Side-chain swaps in a nanobody against a SnoaL-like domain-containing protein

The target is a SnoaL-like domain-containing protein.

Target sequence: MDIRSTLIELCEAFNAHDLDRIMACFSDDCVLEMPRGSKPWGSRLEGKADVRAALATRFEGLPDVHYGKSEHFVDEAADTGMSKWTLTGTTREGVKKEVRGCDFYTFRDGKVTRKDSYWKIVE

Starting nanobody, numbered sequentially rather than by an antibody scheme: QLQLVESGGGLVQAGGSLRLSCTASGSTDSMGWFRQGPGKEREFVAVIGVYLGGIYYVDSVKGRFTISRDNAKNTLYLQMNSLKSEDTAVYYCAAYRGSDIFYFYWGKGTRVTVSS

Here is the predicted structure of the unmutated complex.
């Protein structure tokens, strides 16, 4: 599956809240860099088990989360891609969220090896 | 400000058991355990979802550790059986709320030492 098709599948899998479809796009040695943390890179999770657990917490906390208005950009020569989107969701307390963000991806052998996430801060 | 207080750490011989507890000062959407061994980075151990009940473990603890939660007491547990020297670490309680998108709250940690 080419890089653009993988970015599209990831967006669809995220919107279906389908962890199995999501993780099928990742390499065994994948890395997720979350947009918040104590380090310049946020929080870094390594390996499918850690990444799957983190993504499960998103669906737990935002049961209606949806990534809309998605646009994908691909650099096949560099094995990289980027997706930008608008996230919407409602917290368990009923607070509505709308946040623009993007993810930078690195690929190897058709799998995501790194997902580096960036989110606007809404104050 | 959500606060997490861990307890239950201690010294135990290999093959033994310990139960860790973590009490949260307010509501959470997910809670979990992370650990940091000597000279190592903090690593994921287990997480449980408060509403959907999803439970996930790192492979190295599957079958030996059990995560659970008492919703009435707002308390997270980690039952650790068949402990190995590799399990020696400071164990941190972590909690997530959807309103704080990808922000984890952390406890101060409780030390677990597994001797041979």
């Amino acid at each position: 599956m080419d890089i653009r098709s993988t970015l599209i599948e990831l967006c669809e899998a995220f919107n279906a809240h389908d962890l199995d479809r999501i993780m099928a796009c990742f390499s065994d040695d994948c890395v997720l860099e979350m947009p918040r943390g104590s380090k310049p890179w946020g929080s870094r999770l390594e390996g499918k088990a850690d990444v799957r657990a983190a993504l499960a917490t998103r669906f737990e906390g935002l049961p209606d989360v949806h990534y809309g208005k998605s646009e994908h950009f691909v650099d096949e020569a560099a094995d990289t891609g980027m997706s930008k989107w608008t996230l919407t969701g409602t917290t368990r307390e009923g607070v509505k969220k709308e946040v623009r963000g993007c993810d930078f991806y690195t690929f190897r052998d058709g799998k995501v090896t790194r997902k580096d996430s960036y989110w606007k801060i809404v104050e | 400000q959500l606060q997490l207080v861990e307890s239950g750490g201690g010294l135990v011989q290999a093959g033994g058991s310990l139960r860790l507890s973590c009490t949260a000062s307010g509501s959470t959407d997910s809670m979990g355990w992370f650990r940091q061994g000597p000279g190592k980075e903090r690593e994921f151990v287990a997480v449980i979802g408060v509403y959907l009940g999803g439970i996930y473990y790192v492979d190295s603890v599957k079958g030996r550790f059990t995560i659970s939660r008492d919703n009435a007491k707002n308390t997270l547990y980690l039952q650790m059986n068949s402990l190995k020297s590799e399990d020696t670490a400071v164990y941190y309680c972590a909690a997530y709320r959807g309103s704080d998108i990808f922000y984890f709250y952390w406890g101060k940690g409780t030390r677990v030492t597994v001797s041979s």

Every structure and binding outcome here is a computed prediction, not a measurement.

With L52H and Y56E, predicted binding comes out far weaker than for the starting nanobody, our first reference. In that reference, binder Leu52 rests against target Glu60 and shares a backbone hydrogen bond with it, while binder Tyr56 covers the target's helical residues Leu19, Arg52, Ala53 and Ala56. A carboxylate may suit that largely nonpolar patch poorly, but the variant cannot be placed reliably on the target, and neither swap can be blamed alone.

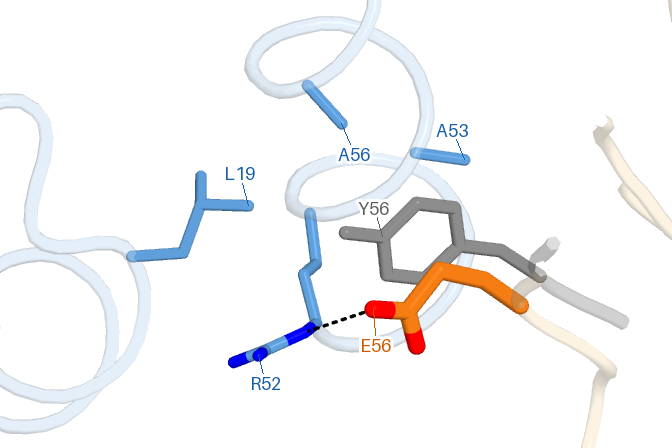
The Y56E swap, with the old side chain in gray, the new one in orange, and target Leu19, Arg52, Ala53 and Ala56 in blue. The close-ups each come from a single predicted structure, whose polar contacts are dashed; the text counts only contacts that most of the models share.

Introduced into the reference, S99I boosts predicted binding. The binder's new isoleucine keeps the backbone hydrogen bond that serine makes to target Lys97, and it also reaches target Thr91. The branched hydrocarbon probably helps by burying more surface against these strands. This variant becomes the reference.

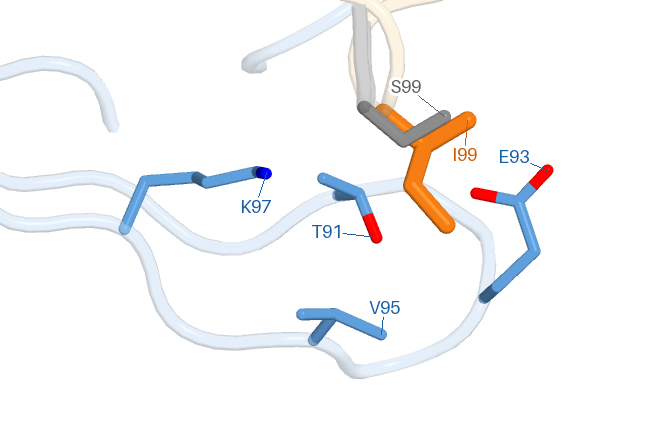
The S99I swap beside target Thr91, Glu93, Val95 and Lys97.

If the binder is given L52S and Y96T, it is expected to bind far better. Binder Ser52 gives up leucine's packing against target Phe59 and Glu60, but adds a side-chain hydrogen bond to Glu60 alongside the backbone one. A hydroxyl is a natural partner for a carboxylate. Binder Thr96 touches target Thr57, as tyrosine does. Elsewhere, binder Phe44 gains a backbone hydrogen bond to target Asp50, while some contacts disappear, including that of binder Ile99 with target Thr91. This variant cannot divide the credit between the swaps, and both enter the reference.

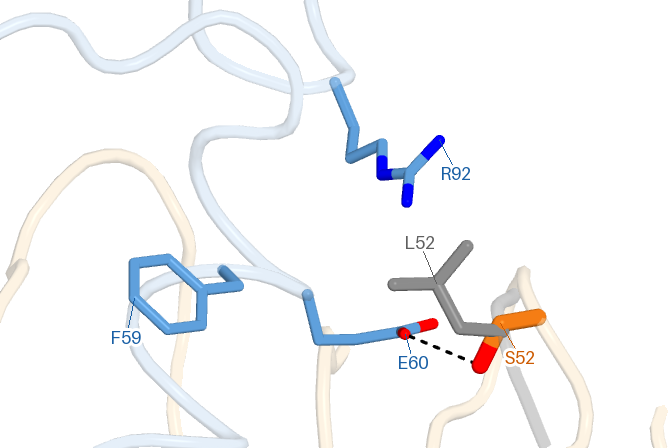
The L52S swap beside target Phe59, Glu60 and Arg92.

For the binder carrying Y56M and F104H, modelled association is strongly disfavored relative to the reference. Binder Met56 keeps tyrosine's contacts with target Arg52 and Ala56 and adds Ala53. Binder His104 leaves phenylalanine's nonpolar partners, target Met34 and Ala54, and hydrogen bonds to target Arg36. Lost hydrophobic burial may matter, but the whole nanobody also shifts, which obscures the cause. Neither swap is kept.

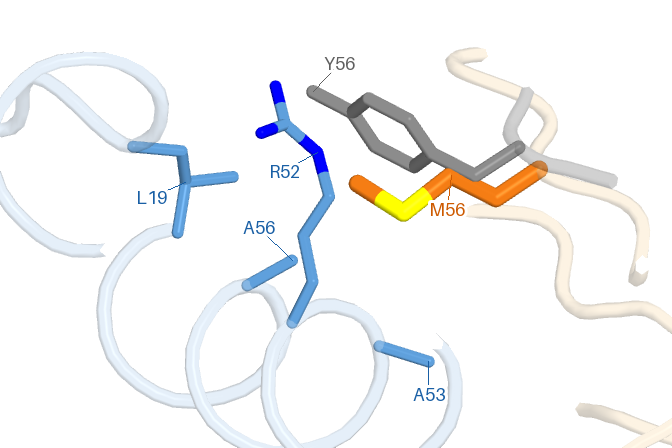
The Y56M swap among target Leu19, Arg52, Ala53 and Ala56.

With S52M and F102L, the complex is predicted to form much less readily. Binder Met52 lies against target Glu60 but cannot supply serine's side-chain hydrogen bond. Binder Leu102 retains phenylalanine's contacts with target Pro35 and Trp119, while trading Arg58 and Leu87 for Arg36. The binder's Thr96 also loses touch with target Thr57. Either swap could account for the decline, and the reference stands.

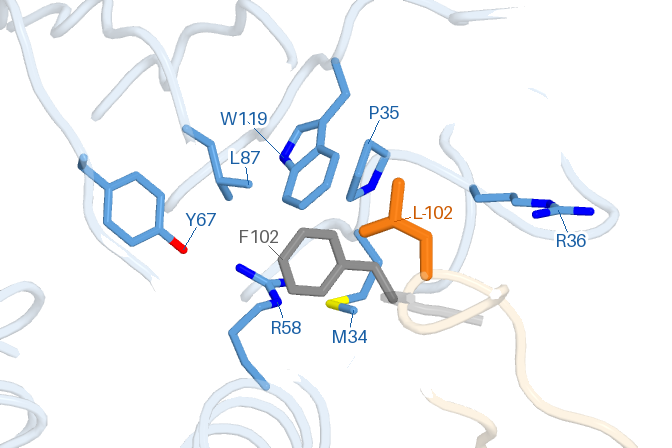
The F102L swap amid target Pro35, Arg36, Arg58, Leu87 and Trp119.

Relative to the reference, S52T and F102G make the nanobody a better predicted binder. Binder Thr52 preserves serine's hydrogen bonds to target Glu60 and adds packing there, plausibly through its methyl group. Binder Gly102 only grazes the target, whereas phenylalanine presses against target Pro35, Arg58, Leu87 and Trp119. However, binder Ile101 now reaches target Arg58, and binder Tyr103 reaches target Gly37. Removing the ring may let these neighbors settle closer, though the effects of the swaps are not separated. Both are carried into the new reference.

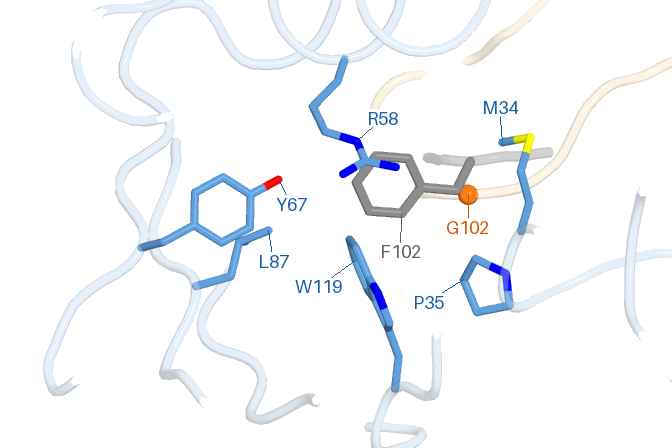
The F102G swap amid target Met34, Pro35, Arg58, Leu87 and Trp119.

With D29S and F104W, computed binding comes out weaker than for the reference. Binder Ser29 removes a negative charge near target Glu93, which should be welcome, but loses most of aspartate's contact with target Gly61. Binder Trp104 keeps target Met34 and Ala54 as partners and exchanges Leu45 for Thr57. The altered packing may outweigh any relief of repulsion, and the pair is dropped.

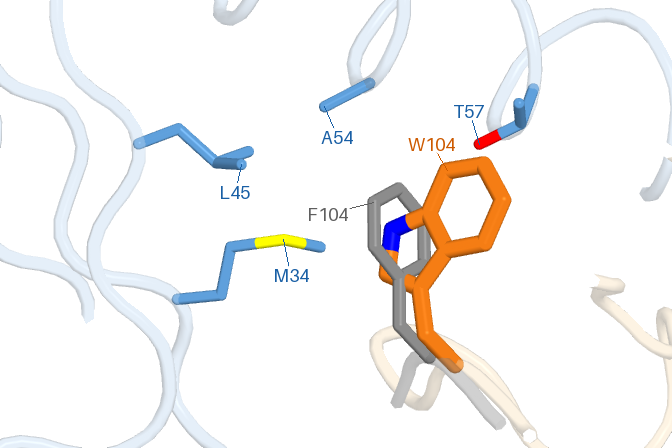
The F104W swap beside target Met34, Leu45, Ala54 and Thr57.

Placed in the reference, S30A and T52S severely impair predicted binding. Binder Ala30 still touches target Thr57, but lacks serine's hydroxyl. Binder Ser52 keeps the hydrogen bonds to target Glu60 and loses threonine's packing against it. Such small contact changes do not explain so large a decline. The reference is unchanged.

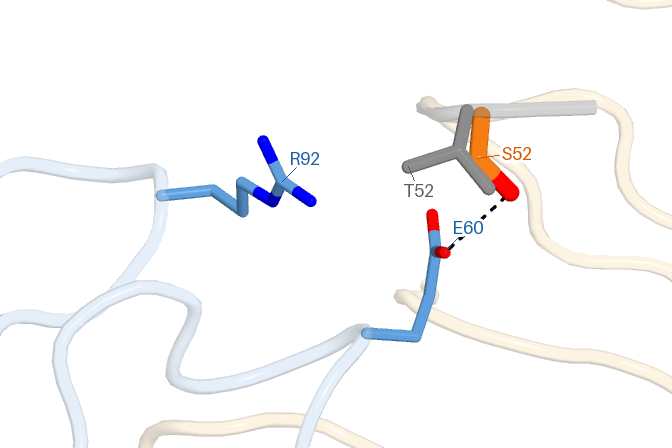
The T52S swap beside target Glu60 and Arg92.

If the binder is given S30G and G102S, it is expected to bind far worse. Lacking a side chain, binder Gly30 almost loses contact with target Thr57. Binder Ser102 engages more than glycine does, touching target Pro35 and Trp119 and hydrogen bonding to Arg58. Meanwhile the salt bridge between binder Asp100 and target Arg36 breaks. The new contacts apparently fail to repay the losses, so neither swap is retained.

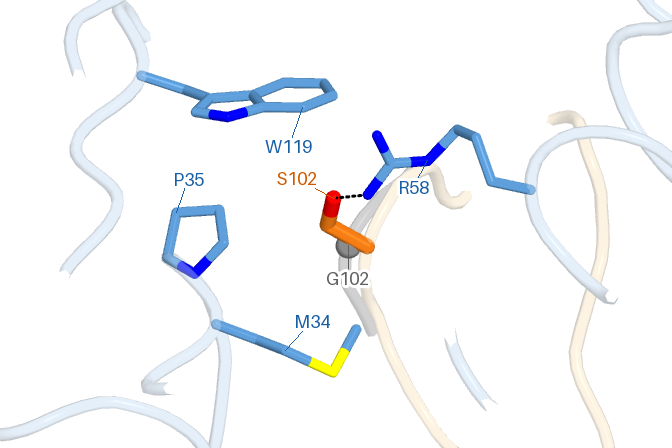
The G102S swap among target Met34, Pro35, Arg58 and Trp119.

For the binder carrying T96Y, predicted association is disfavored relative to the reference. The restored tyrosine touches target Thr57, as threonine does, and adds packing and a hydrogen bond with target Arg58. Yet binder Ile101 loses its own contact with that arginine, and binder Asp100 loses its salt bridge. The large ring seems to gain contacts at its neighbors' expense. Threonine stays, and this lone reversal suggests that Y96T contributes to the earlier gain.

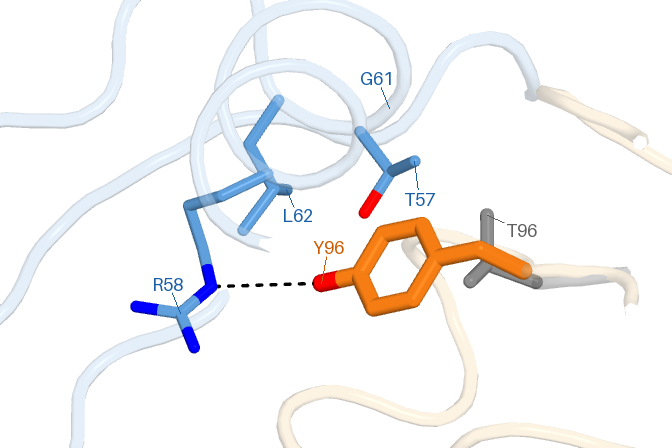
The T96Y swap beside target Thr57, Arg58, Gly61 and Leu62.

After S30H, the complex is predicted to form much less readily. Binder Ser30 sits against Thr57 on a target helix, but with histidine no dependable arrangement of the complex emerges. The ring may be too bulky for this spot, although there are no trustworthy contacts to confirm that. The reference keeps serine.

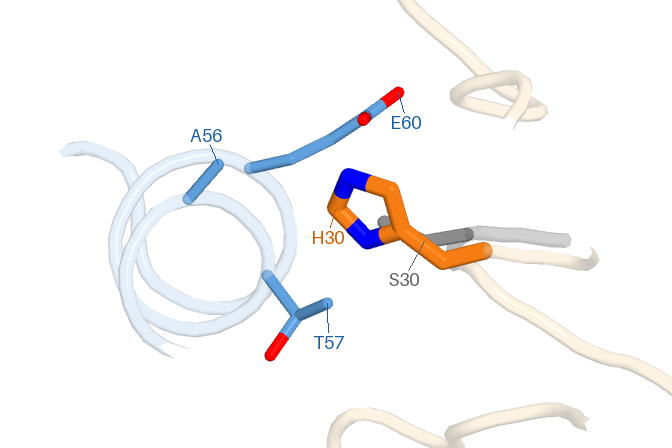
The S30H swap near target Ala56, Thr57 and Glu60.

Relative to the reference, G102E and Y103W make the nanobody a much poorer predicted binder. Binder Glu102 leans on target Met34, which glycine only brushes. Binder Trp103 leaves tyrosine's place on the target loop at Arg36 and Gly37 for the helix at Ala54 and Thr57. Binder Ile99 and Ile101 also lose target Val95 and Lys97, respectively. This suggests a rearranged binder loop, which either swap might cause, and both are discarded.

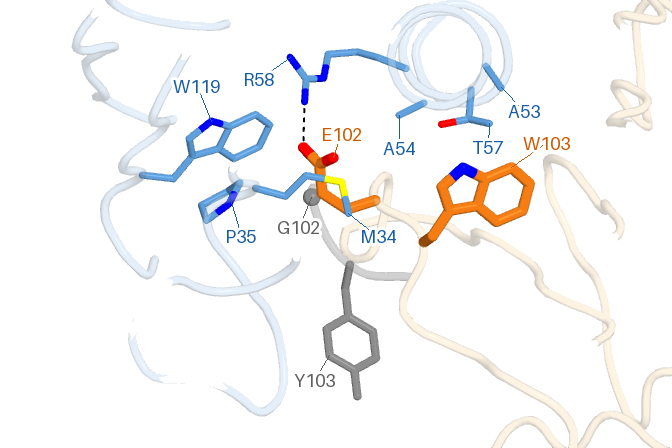
The G102E and Y103W swaps among target Met34, Pro35, Ala54, Thr57, Arg58 and Trp119.

With I101L, predicted binding comes out about equal to the reference. Like isoleucine, binder Leu101 nestles against target Leu62, Lys97 and Trp119. It loses target Arg58 but gains a backbone hydrogen bond to target Arg36. The site appears to accept either shape of this medium-sized hydrophobic side chain. The reference retains isoleucine.

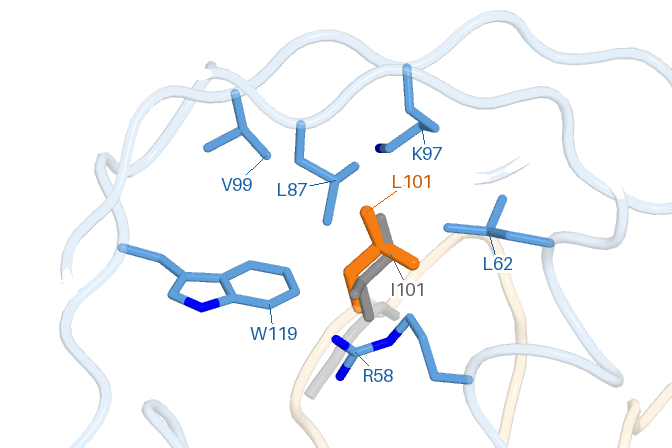
The I101L swap amid target Arg58, Leu62, Lys97 and Trp119.

Made in the reference, Y51Q impairs modelled binding. Binder Gln51 keeps both tyrosine's backbone hydrogen bond to target Glu60 and its contact with target Arg92, but neighboring binder Val50 loses its backbone bond to that glutamate. An aromatic ring offers arginine a broad face and may also steady this stretch of backbone. Tyrosine stays.

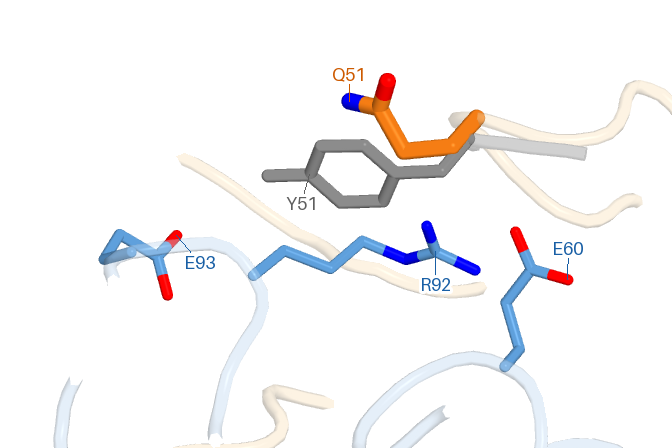
The Y51Q swap beside target Glu60, Arg92 and Glu93.

If the binder is given S30A and I101L, it is expected to bind worse. Binder Ala30 still meets target Thr57. Binder Leu101 trades target Lys97 for Leu87 and forms a backbone hydrogen bond to target Arg36, whose salt bridge with binder Asp100 is lost. Because I101L alone is about neutral, suspicion falls on the missing serine hydroxyl, though the swaps could interact. Neither is kept.

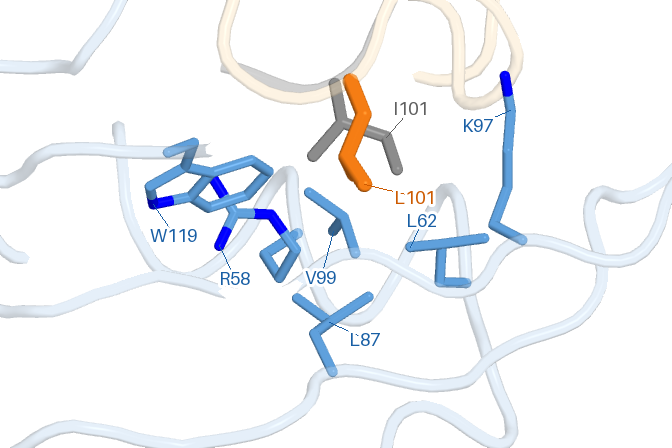
The I101L swap amid target Arg58, Leu62, Leu87, Lys97 and Trp119.

For the binder carrying S30F, predicted association is strongly disfavored relative to the reference. Where serine meets only target Thr57, binder Phe30 spreads across the target helix at Ala56, Thr57 and Glu60. The salt bridge from binder Asp100 disappears again, so the bulky ring may disturb the fit elsewhere. Since the alanine and glycine variants also fare poorly, small size alone seems insufficient here. Serine remains.

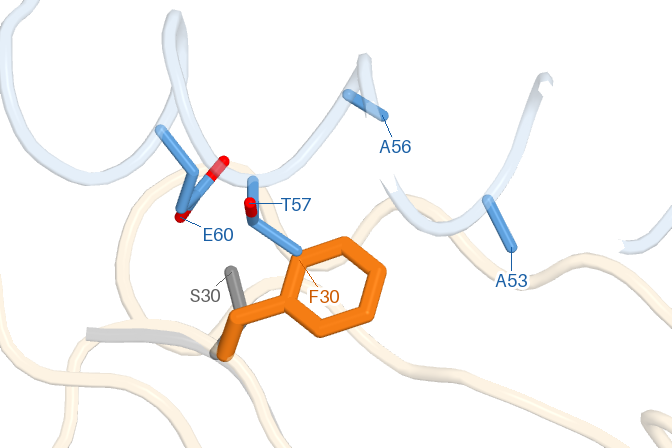
The S30F swap near target Ala53, Ala56, Thr57 and Glu60.

The best design of the series carries L52T, Y96T, S99I and F102G relative to the start. It is predicted to bind far better than the starting nanobody, and its interface is modelled with confidence.

Final sequence: QLQLVESGGGLVQAGGSLRLSCTASGSTDSMGWFRQGPGKEREFVAVIGVYTGGIYYVDSVKGRFTISRDNAKNTLYLQMNSLKSEDTAVYYCAATRGIDIGYFYWGKGTRVTVSS

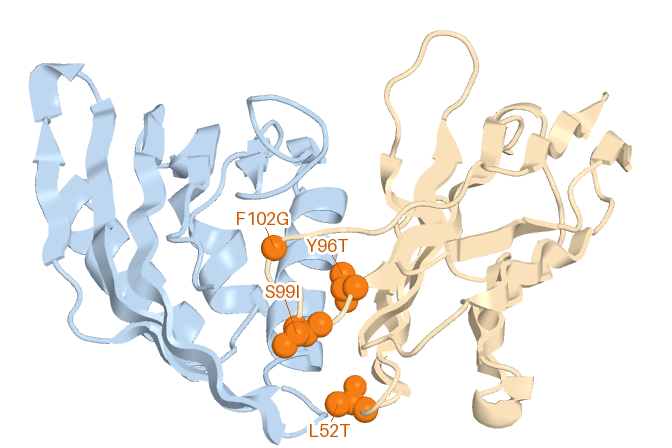
The whole final complex, with the target in pale blue, the binder in pale orange and the side chains that differ from the start as orange spheres.

Along this target's helical face, the predictions favor compact polar side chains on the binder. Its Ser30 and Thr96 sit against target Thr57, while its residues 50 to 52 make backbone hydrogen bonds to target Glu60. Threonine at binder position 52 adds both a hydroxyl and packing there, although it is never tested alone. Beside it, binder Tyr51 is favored over glutamine against target Arg92.

Elsewhere, the predictions favor hydrophobic packing. This means binder Ile99 against the target strand at Val95, isoleucine or leucine at binder position 101 against target Leu62 and Trp119, and binder Phe104 against target Met34, Leu45 and Ala54. The best design also keeps its own Phe44, Tyr56 and Tyr103 on the target, and has glycine at 102, a preference seen only in paired swaps.

The predictions argue against replacing binder Ser30, especially with a ring, and against tyrosine at binder position 96. They also caution against disturbing the salt bridge from binder Asp100 to target Arg36, whose loss accompanies several poorer variants. A side chain that touches more of this target is worth having only if the rest of the interface can accommodate it.